Q: Which surface of the target does the binder cover?

A: The target is a DUF2158 domain-containing protein from Pseudomonadota. The binder, an antibody Fv, covers its N-terminal loop and a stretch near its C-terminus. All structures and binding outcomes here are computed predictions, not measurements.

Q: The target sequence is: MGIRENFKVGSKVVLNSGGPVMTVKSVESTPLSVRYWCQWFAGKKLEQGQFPQDSLEPVPEAGE

The starting design is: VH: EVQLVESGGGLVQPGGSLRLSCAASGFTISNYEIHWVRQAPGKGLEWVASIDVDKDKTYYADSVKGRFTISADTSKNTAYLQMNSLRAEDTAVYYCARLNTGGGLLRFDYWGQGTLVTVSS VL: DIQMTQSPSSLSASVGDRVTITCRASQSINRLLAWYQQKPGKAPKLLIYSASRLQSGVPSRFSGSRSGTDFTLTISSLQPEDFATYYCQQQYYDVFTFGQGTKVEIK

Predicted complex (target, then binder):
């Protein structure tokens, strides 16, 4: 039994606490841990960071 | 129209084998996960197995691990459940279901009508 | 291993009643829980996904909520077609465990 990957490269996500919509760049997965490298723009500057799966929520797509 | 149709159920003796099919139409199975869920008569739902063909990943419930094998044939848009070393407790209606993962939101949005497997001496 | 415990196992209710069914996960599953309705001889029907999101075509009298590892399905005003068995299912782990079910019967 391992933790599922909820998101794919290209998925749109947001931190549970709010903030900008981010795009998943890559996934690092073990049976006990799923983490995502995410990218987003702060103004014109491209930012990135790594976040554990449980800190992320999906961004609803139109009609979902 | 999205549709899943199970077939291959029947009566089999303990220790026997049976292969179930889940024929999909209206979508391409390589873009989804296909899951098998069973229900013994008068009992609750029990998840059995899953396949993500695109990622070449399969998962099994402990109750069937080593005895059941899930597979898919993308050219026929069909998933299969090979059931070996069958036991009386495997008697159930077997459903296949599509797991939609779009937007990171998991939904078993379409189910077949089920096929009955009876394991009895 | 993860266990999903539904309560009650069964209940009797009248048309128009507010019905609440709970599902408790033995460990964190975030919000990755679905609710299903099943009538005899039929496949399960998805009602709620991601703990609180209503599936398309499902009446608005159905709702879901989460408090930690406790999840609730509520039917605000029970209708005759709602007499069925209800199941929760966790979707956080790669084994998709169902609860044992709750049968809603006419009183």
């Amino acid at each position: 039994m391992g933790i599922r990957e909820n998101f794919k490269v290209g998925s749109k996500v947001v931190l549970n606490s709010g903030g900008p919509v981010m795009t998943v760049k890559s996934v690092e997965s073990t049976p006990l841990s799923v983490r995502y490298w995410c990218q987003w723009f702060a103004g014109k500057k491209l930012e990135q960071g790594q976040f554990p799966q449980d800190s992320l929520e999906p961004v609803p797509e139109a009609g979902e | 129209e999205v549709q899943l149709v199970e077939s291959g159920g029947g009566l089999v003796q303990p220790g026997g084998s049976l292969r179930l099919s889940c024929a999909a139409s209206g979508f391409t199975i390589s873009n989804y996960e296909i899951h098998w869920v069973r229900q013994a008569p008068g009992k609750g739902l029990e998840w059995v197995a899953s396949i993500d063909v695109d990622k070449d990943k399969t998962y099994y419930a402990d109750s069937v691990k080593g005895r059941f094998t899930i597979s898919a044939d993308t050219s026929k848009n069909t998933a299969y459940l090979q059931m070996n070393s069958l036991r009386a407790e495997d008697t159930a209606v077997y459903y296949c279901a599509r797991l939609n993962t779009g937007g990171g939101l998991l939904r078993f949005d379409y189910w077949g009508q089920g096929t009955l497997v009876t394991v009895s001496s | 291993d993860i266990q999903m415990t539904q309560s009650p196992s069964s209940l009797s209710a009248s048309v128009g009643d507010r019905v609440t069914i709970t599902c408790r996960a033995s460990q964190s599953i975030n919000r990755l829980l679905a609710w299903y309705q099943q009538k005899p001889g039929k496949a399960p029907k998805l009602l709620i996904y991601s703990a609180s999101r209503l599936q398309s075509g499902v009446p608005s009298r159905f709702s879901g909520s989460r408090s930690g590892t406790d999840f609730t399905l509520t039917i605000s005003s029970l209708q005759p077609e709602d007499f069925a068995t209800y199941y929760c299912q966790q979707q956080y782990y790669d084994v998709f465990t169902f609860g044992q079910g709750t049968k809603v019967e006419i009183k």

Numbering runs sequentially along each chain. Where do the two meet?

A: CDR-L3 runs along target residues M1 to R4 and reaches D54. VH E33 forms a salt bridge with target R4, and CDR-H3 rests against R4 and P58. Binder residues carry a VH or VL label; unlabelled ones are the target's.

Q: The first round changes Y to H at VL position 93, in CDR-L3, where tyrosine packs against M1 and I3. How does it rank against the start?

A: Far lower in predicted binding, with no reliable pose. The smaller, more polar histidine probably covers those hydrophobic side chains poorly. The start remains the current lead.

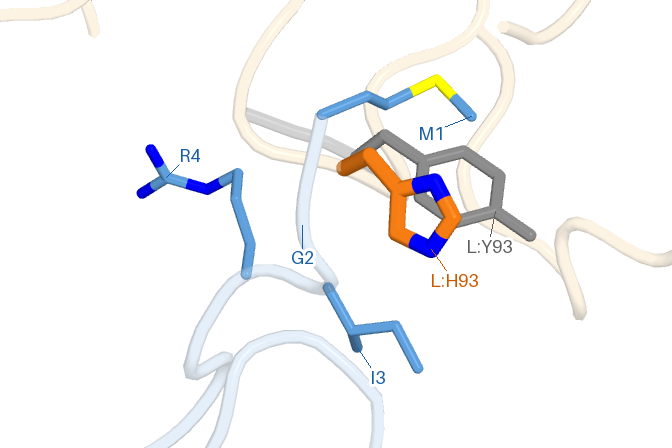
VL Y93H laid onto the earlier pose beside target M1 to R4, with the old side chain gray, the new one orange and the target blue. Only one of the repeated predictions is pictured each time, with dashes for its possible hydrogen bonds; only those that persist from model to model count as bonds in the text.

Q: Next come R to N at VH position 107 and Q to E at VL position 91. The originals graze E64 and R4, respectively. Is binding reinforced?

A: No, it is predicted to be badly undermined, and no pose is trustworthy. Both edits make the binder more negative, possibly unwelcome near the acidic C-terminus, but their effects cannot be separated.

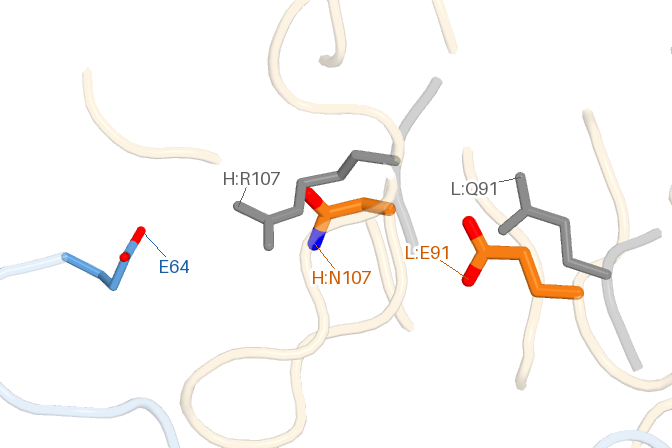
VL Q91E and VH R107N, with target E64.

Q: What does L to A at VH position 99 do to the favourability of binding? This CDR-H3 leucine only brushes R4.

A: Predicted favourability goes up, and this becomes the current lead. Alanine makes no lasting target contact, and VL D94 stops packing on M1, so the contacts do not explain the gain.

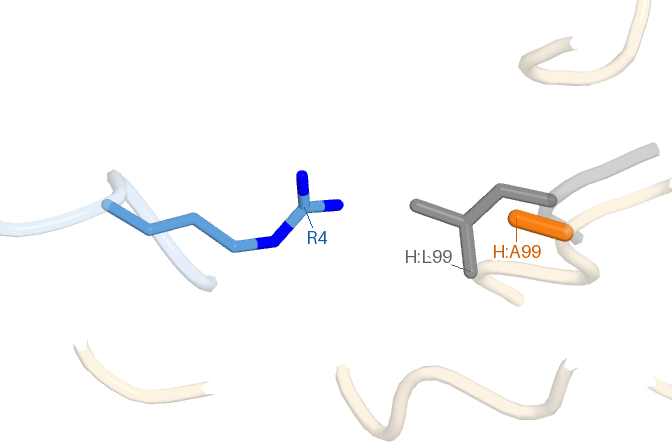
VH L99A, with target R4.

Q: VL Y92 packs against I3 and D54, hydrogen-bonds to D54 and pairs backbones with R4. Does Y to W at position 92 give a stronger or weaker binder?

A: A much weaker one, as modelled, so it is dropped. Tryptophan keeps the backbone bond and lies against Q53 and D54, but leaves I3. Both it and VL N30 lack the earlier hydrogen bonds to D54, losses that likely outweigh a new salt bridge from VH R107 to E64.

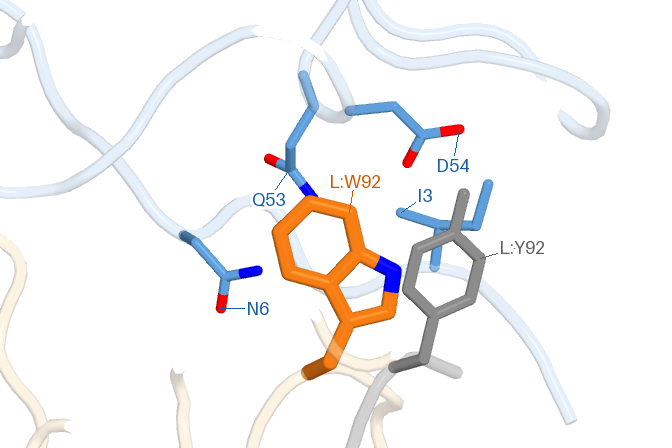
VL Y92W, with target I3, N6, Q53 and D54.

Q: Now Y to W at VL position 92 comes with L to W at both VH position 105 and VL position 32. The VH leucine rests on P58; the VL one, in CDR-L1, grazes N6. Where does this rank?

A: Above the current lead in predicted binding, so all three carry forward. VH W105 covers E57 and P58, VL W32 covers N6 and P58, and VL W92 reaches I3 as well as Q53 and D54. VL N30 bonds to the D54 backbone. Flat rings suit proline and may seat the binder so that VL W92 fits, though neither added edit is isolated.

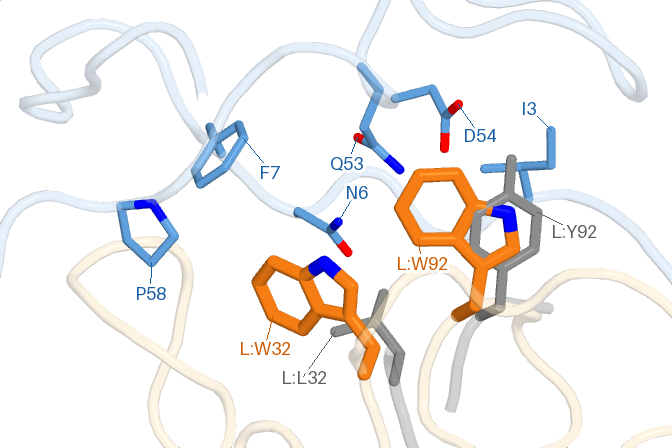
VL Y92W and L32W, with target I3, N6, Q53, D54 and P58.

Q: Do Q to Y at VL position 27 and W to I at VL position 92 reinforce binding? The glutamine skims M1, while the tryptophan spans I3, Q53 and D54.

A: No, the prediction is far worse. VL Y27 finds no stable contact, and VL I92 keeps only the backbone bond to R4. Losing the ring's packing is the likelier cause.

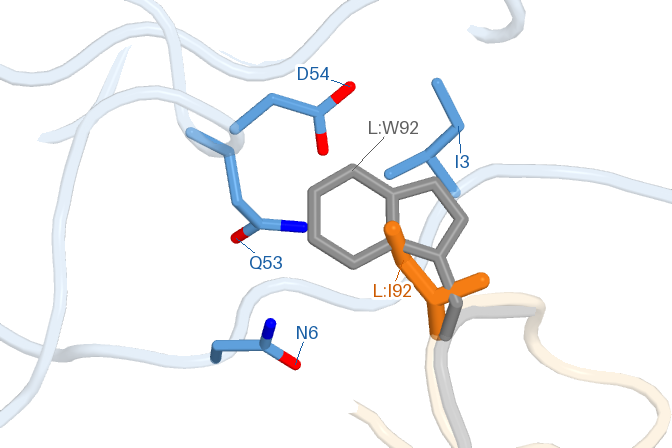
VL W92I, with target I3, Q53 and D54.

Q: The next round has D to Y at VH position 52, Q to I at VL position 27 and W to N at VL position 92. The CDR-H2 aspartate forms a salt bridge with K8; the other two touch the target as before. How does favourability change?

A: It is predicted to fall. VH Y52 trades the salt bridge for a hydrogen bond to R4, VL I27 still skims M1, and VL N92 retains just the backbone bond. VL R31 gains a salt bridge with E57, but VL D94 loosens from G2. Several losses may contribute.

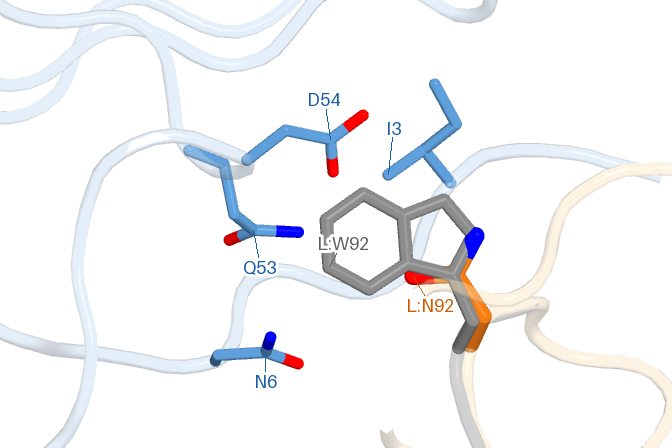
VL W92N, with target I3, Q53 and D54.

Q: And W to L at VL position 92 alone, replacing the ring on I3, Q53 and D54: stronger or weaker?

A: Much weaker in the prediction. The backbone bond survives, but the side-chain packing goes, and VL I2 leaves M1. Hydrophobicity alone seems insufficient at this broad, partly polar patch.

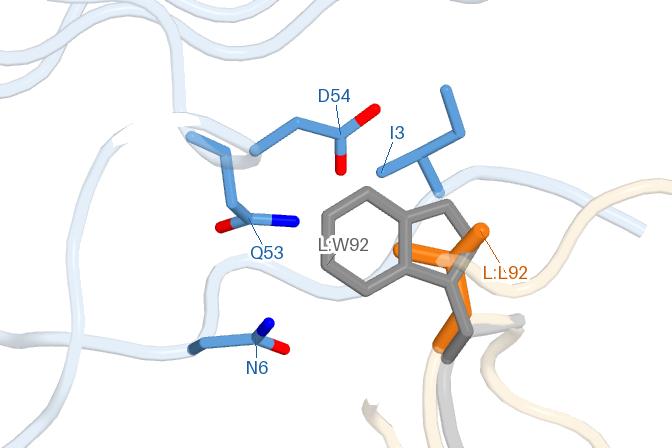
VL W92L, with target I3, Q53 and D54.

Q: Consider D to N at VH position 52, G to Y at VH position 103 and W to R at VL position 32. The originals pair with K8, graze E61 and cover N6 and P58, respectively. How does that rank?

A: Far below the current lead in predicted binding, with no dependable pose. A lost charge pair, a crowded CDR-H3 or a missing ring could each be responsible.

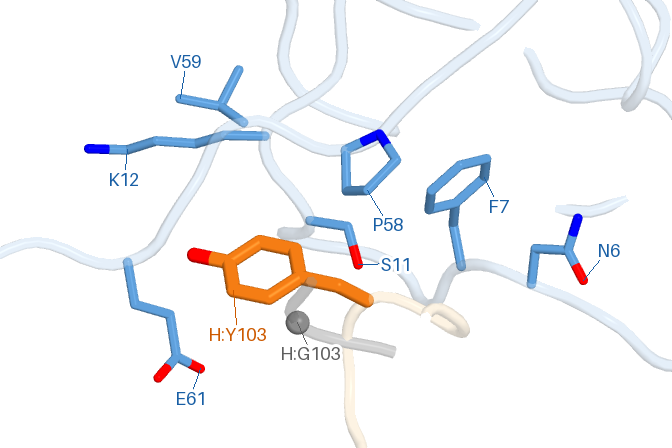
VH G103Y, with target residues including N6, P58 and E61.

Q: Is binding reinforced by D to Y at VH position 52, the partner of K8, with W to R at VH position 105, which covers E57 and P58?

A: No, it is expected to suffer greatly. VH Y52 again bonds to R4 instead of K8, and VH R105 touches P58 without pairing with E57. Both changes plausibly cost something.

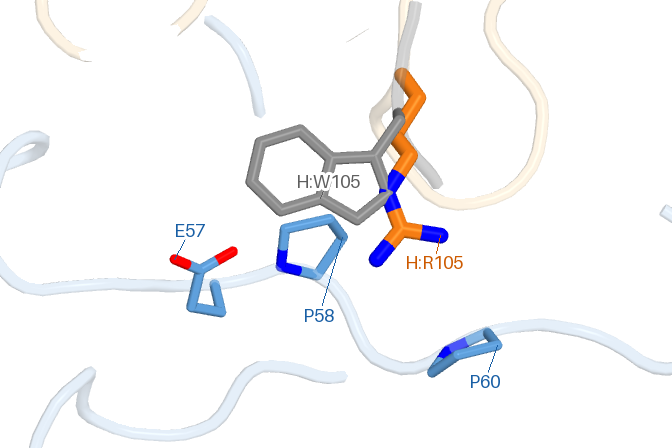
VH W105R, with target E57, P58 and P60.

Q: Y to H at VL position 93 returns, now on the current lead, where tyrosine still packs against M1 and I3. What happens to favourability?

A: It drops steeply in the model, and the binder shifts. Histidine only grazes D54, VL I2 leaves M1, and VL W92 loses I3 and its R4 backbone bond, while contacts appear at N16 and P60. The tyrosine seems to hold the N-terminus in register.

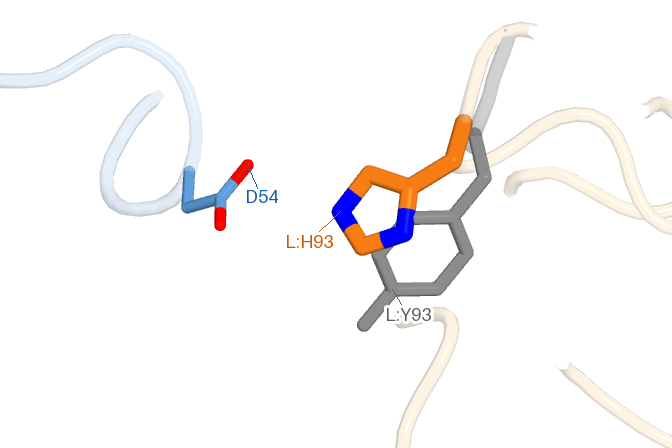
VL Y93H, with the old binder laid onto the new pose, near target D54.

Q: Take D to Y at VH position 54, L to D at VH position 106 and F to I at VL position 96. The aspartate pairs with K8, and the other two pack against R4. Stronger or weaker?

A: Far weaker, by prediction, without a credible pose. An acid near arginine sounds attractive, but R4 already has VH E33 and may need nonpolar cover. The lost K8 pairing could matter too.

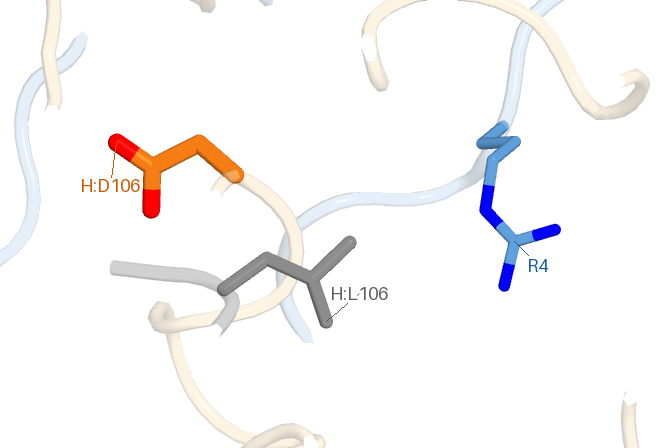
VH L106D, with target R4.

Q: How do N to Y at VH position 100, L to Y at VH position 106 and Y to R at VL position 93 rank together? The first grazes R4, the second packs against it, and the third covers M1 and I3.

A: Far below the current lead in predicted binding, and the pose is uncertain. The tyrosines might crowd R4, or the arginine might suit its hydrophobic neighbours poorly.

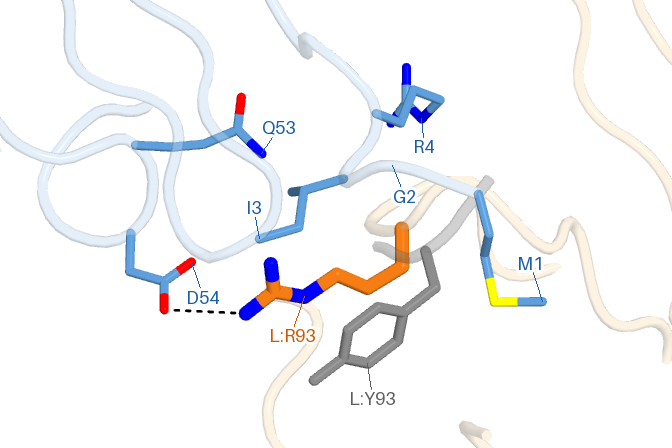
VL Y93R, with target M1 to R4, Q53 and D54.

Q: Do L to V at VH position 106 and R to H at VL position 31 reinforce binding? The leucine lies against R4, and the CDR-L1 arginine brushes E57.

A: No, they likely undermine it. VL H31 still only brushes E57, while VH V106 scarcely reaches R4, suggesting that valine is too short.

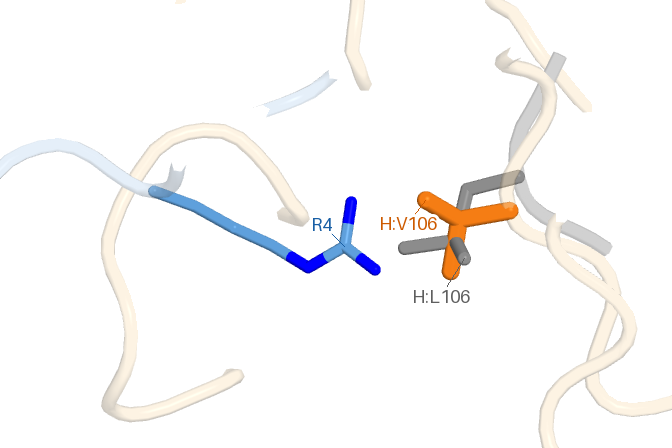
VH L106V, with target R4.

Q: How does Y to R at VL position 93 alone, removing the ring from M1 and I3, affect favourability?

A: Computed favourability falls sharply, and no convincing pose emerges. This edit could thus account for the earlier triple's result. Like histidine, arginine appears too polar here.

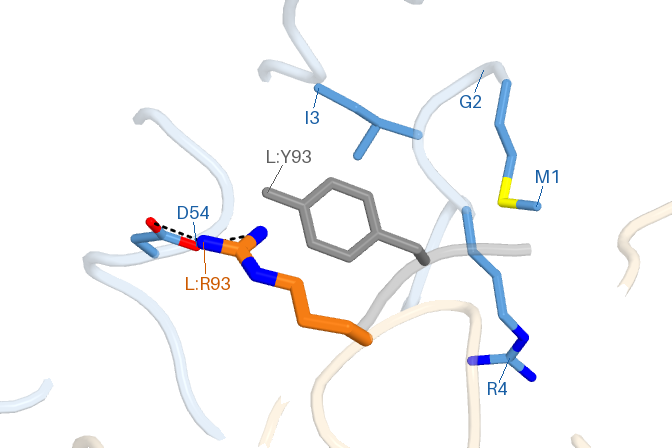
VL Y93R, with target M1 to R4 and D54.

Q: Now A to L at VH position 99 restores the original residue, alongside R to F at VL position 31. The alanine has no lasting contact, and the arginine brushes E57. Stronger or weaker?

A: Stronger, as predicted, making this the current lead. VL F31 packs against E57 and P58, VL Q91 gains a backbone hydrogen bond to N6, and VH L99 again grazes R4. The new ring is the likelier contributor, though it is not tested alone.

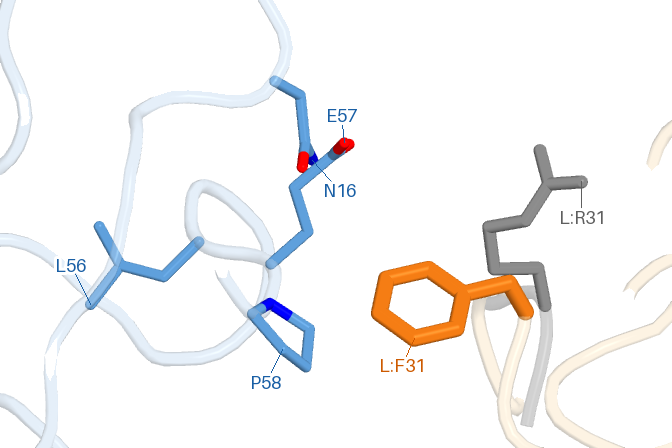
VL R31F, with target N16, L56, E57 and P58.

Q: In VL, take F to R at position 31, W to R at position 32 and D to N at position 94. The rings cover E57, P58, N6 and F7 between them, and the aspartate hydrogen-bonds to G2. Where does this rank?

A: Far lower in predicted binding. VL N94 keeps the G2 bonds and VL R31 pairs with E57, but VL R32 holds only N6, and the VL Q91 bond disappears. One salt bridge apparently cannot replace two rings on P58.

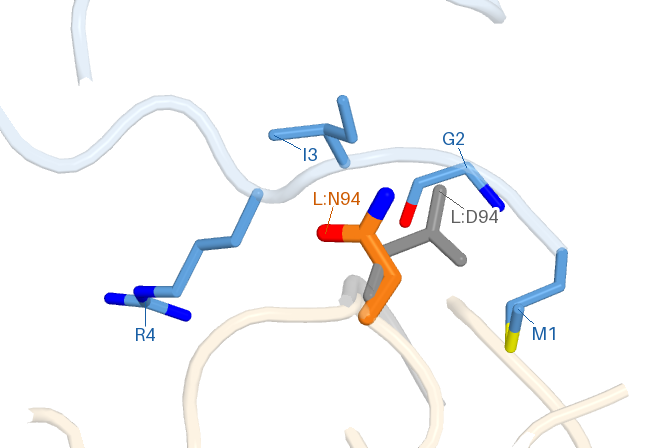
VL D94N, with target M1 to R4.

Q: Is binding reinforced by G to L at VH position 104, L to I at VH position 106 and F to L at VL position 96? The glycine skims N6, F7 and P58; the others pack against R4.

A: No, it is predicted to weaken. VH L104 packs against E61 and VH G103 bonds to S11, but VH I106 and VL L96 only graze R4. Looser packing there probably outweighs the gains.

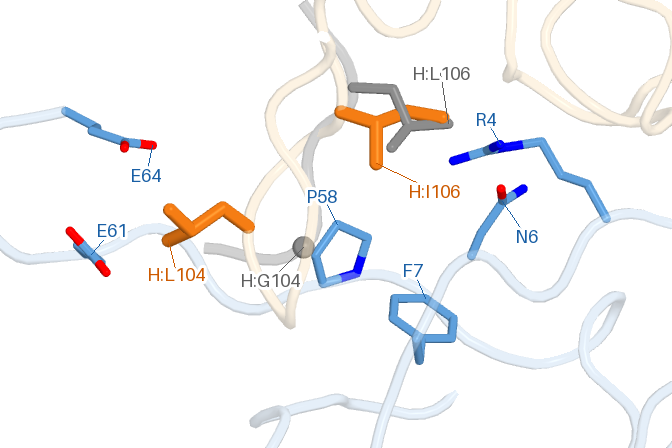
VH G104L and L106I, with target residues including R4, P58 and E61.

Q: Which design is best overall?

A: The one carrying VH W105 and VL F31, W32 and W92, with VH L99 restored. It is predicted to bind far better than the start, with a confidently modelled interface.

Its sequence is: VH: EVQLVESGGGLVQPGGSLRLSCAASGFTISNYEIHWVRQAPGKGLEWVASIDVDKDKTYYADSVKGRFTISADTSKNTAYLQMNSLRAEDTAVYYCARLNTGGGWLRFDYWGQGTLVTVSS VL: DIQMTQSPSSLSASVGDRVTITCRASQSINFWLAWYQQKPGKAPKLLIYSASRLQSGVPSRFSGSRSGTDFTLTISSLQPEDFATYYCQQQWYDVFTFGQGTKVEIK

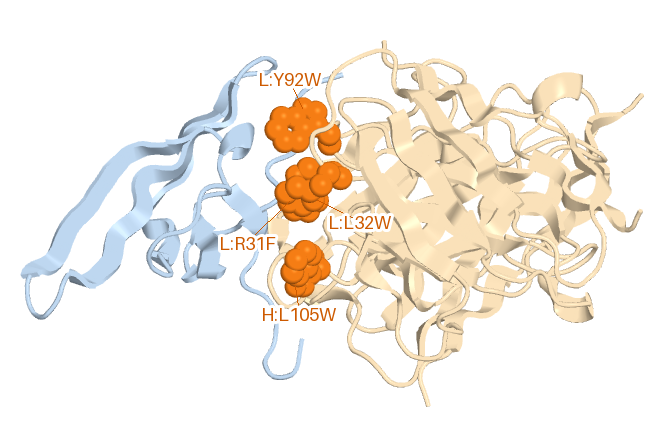
The final complex, with the target pale blue, the binder pale orange and side chains that differ from the start as orange spheres.

Q: What does this target want from a binder?

A: The predictions favor CDR-L3 backbone bonds to G2 and R4, with tyrosine at VL 93 covering M1 and I3. R4 sits best with the charge of VH E33 and the packing of VH L106 and VL F96. Around P58, they favor aromatic rings at VH 105, VL 31 and VL 32. VL 92 needs a ring that reaches both I3 and D54, and tryptophan succeeds only alongside the other tryptophans.

They disfavor histidine or arginine at VL 93 and non-aromatic residues at VL 92. On evidence from combined edits, they also argue against replacing the rings on P58 with arginine, loosening the packing around R4, or removing the VH aspartates that pair with K8.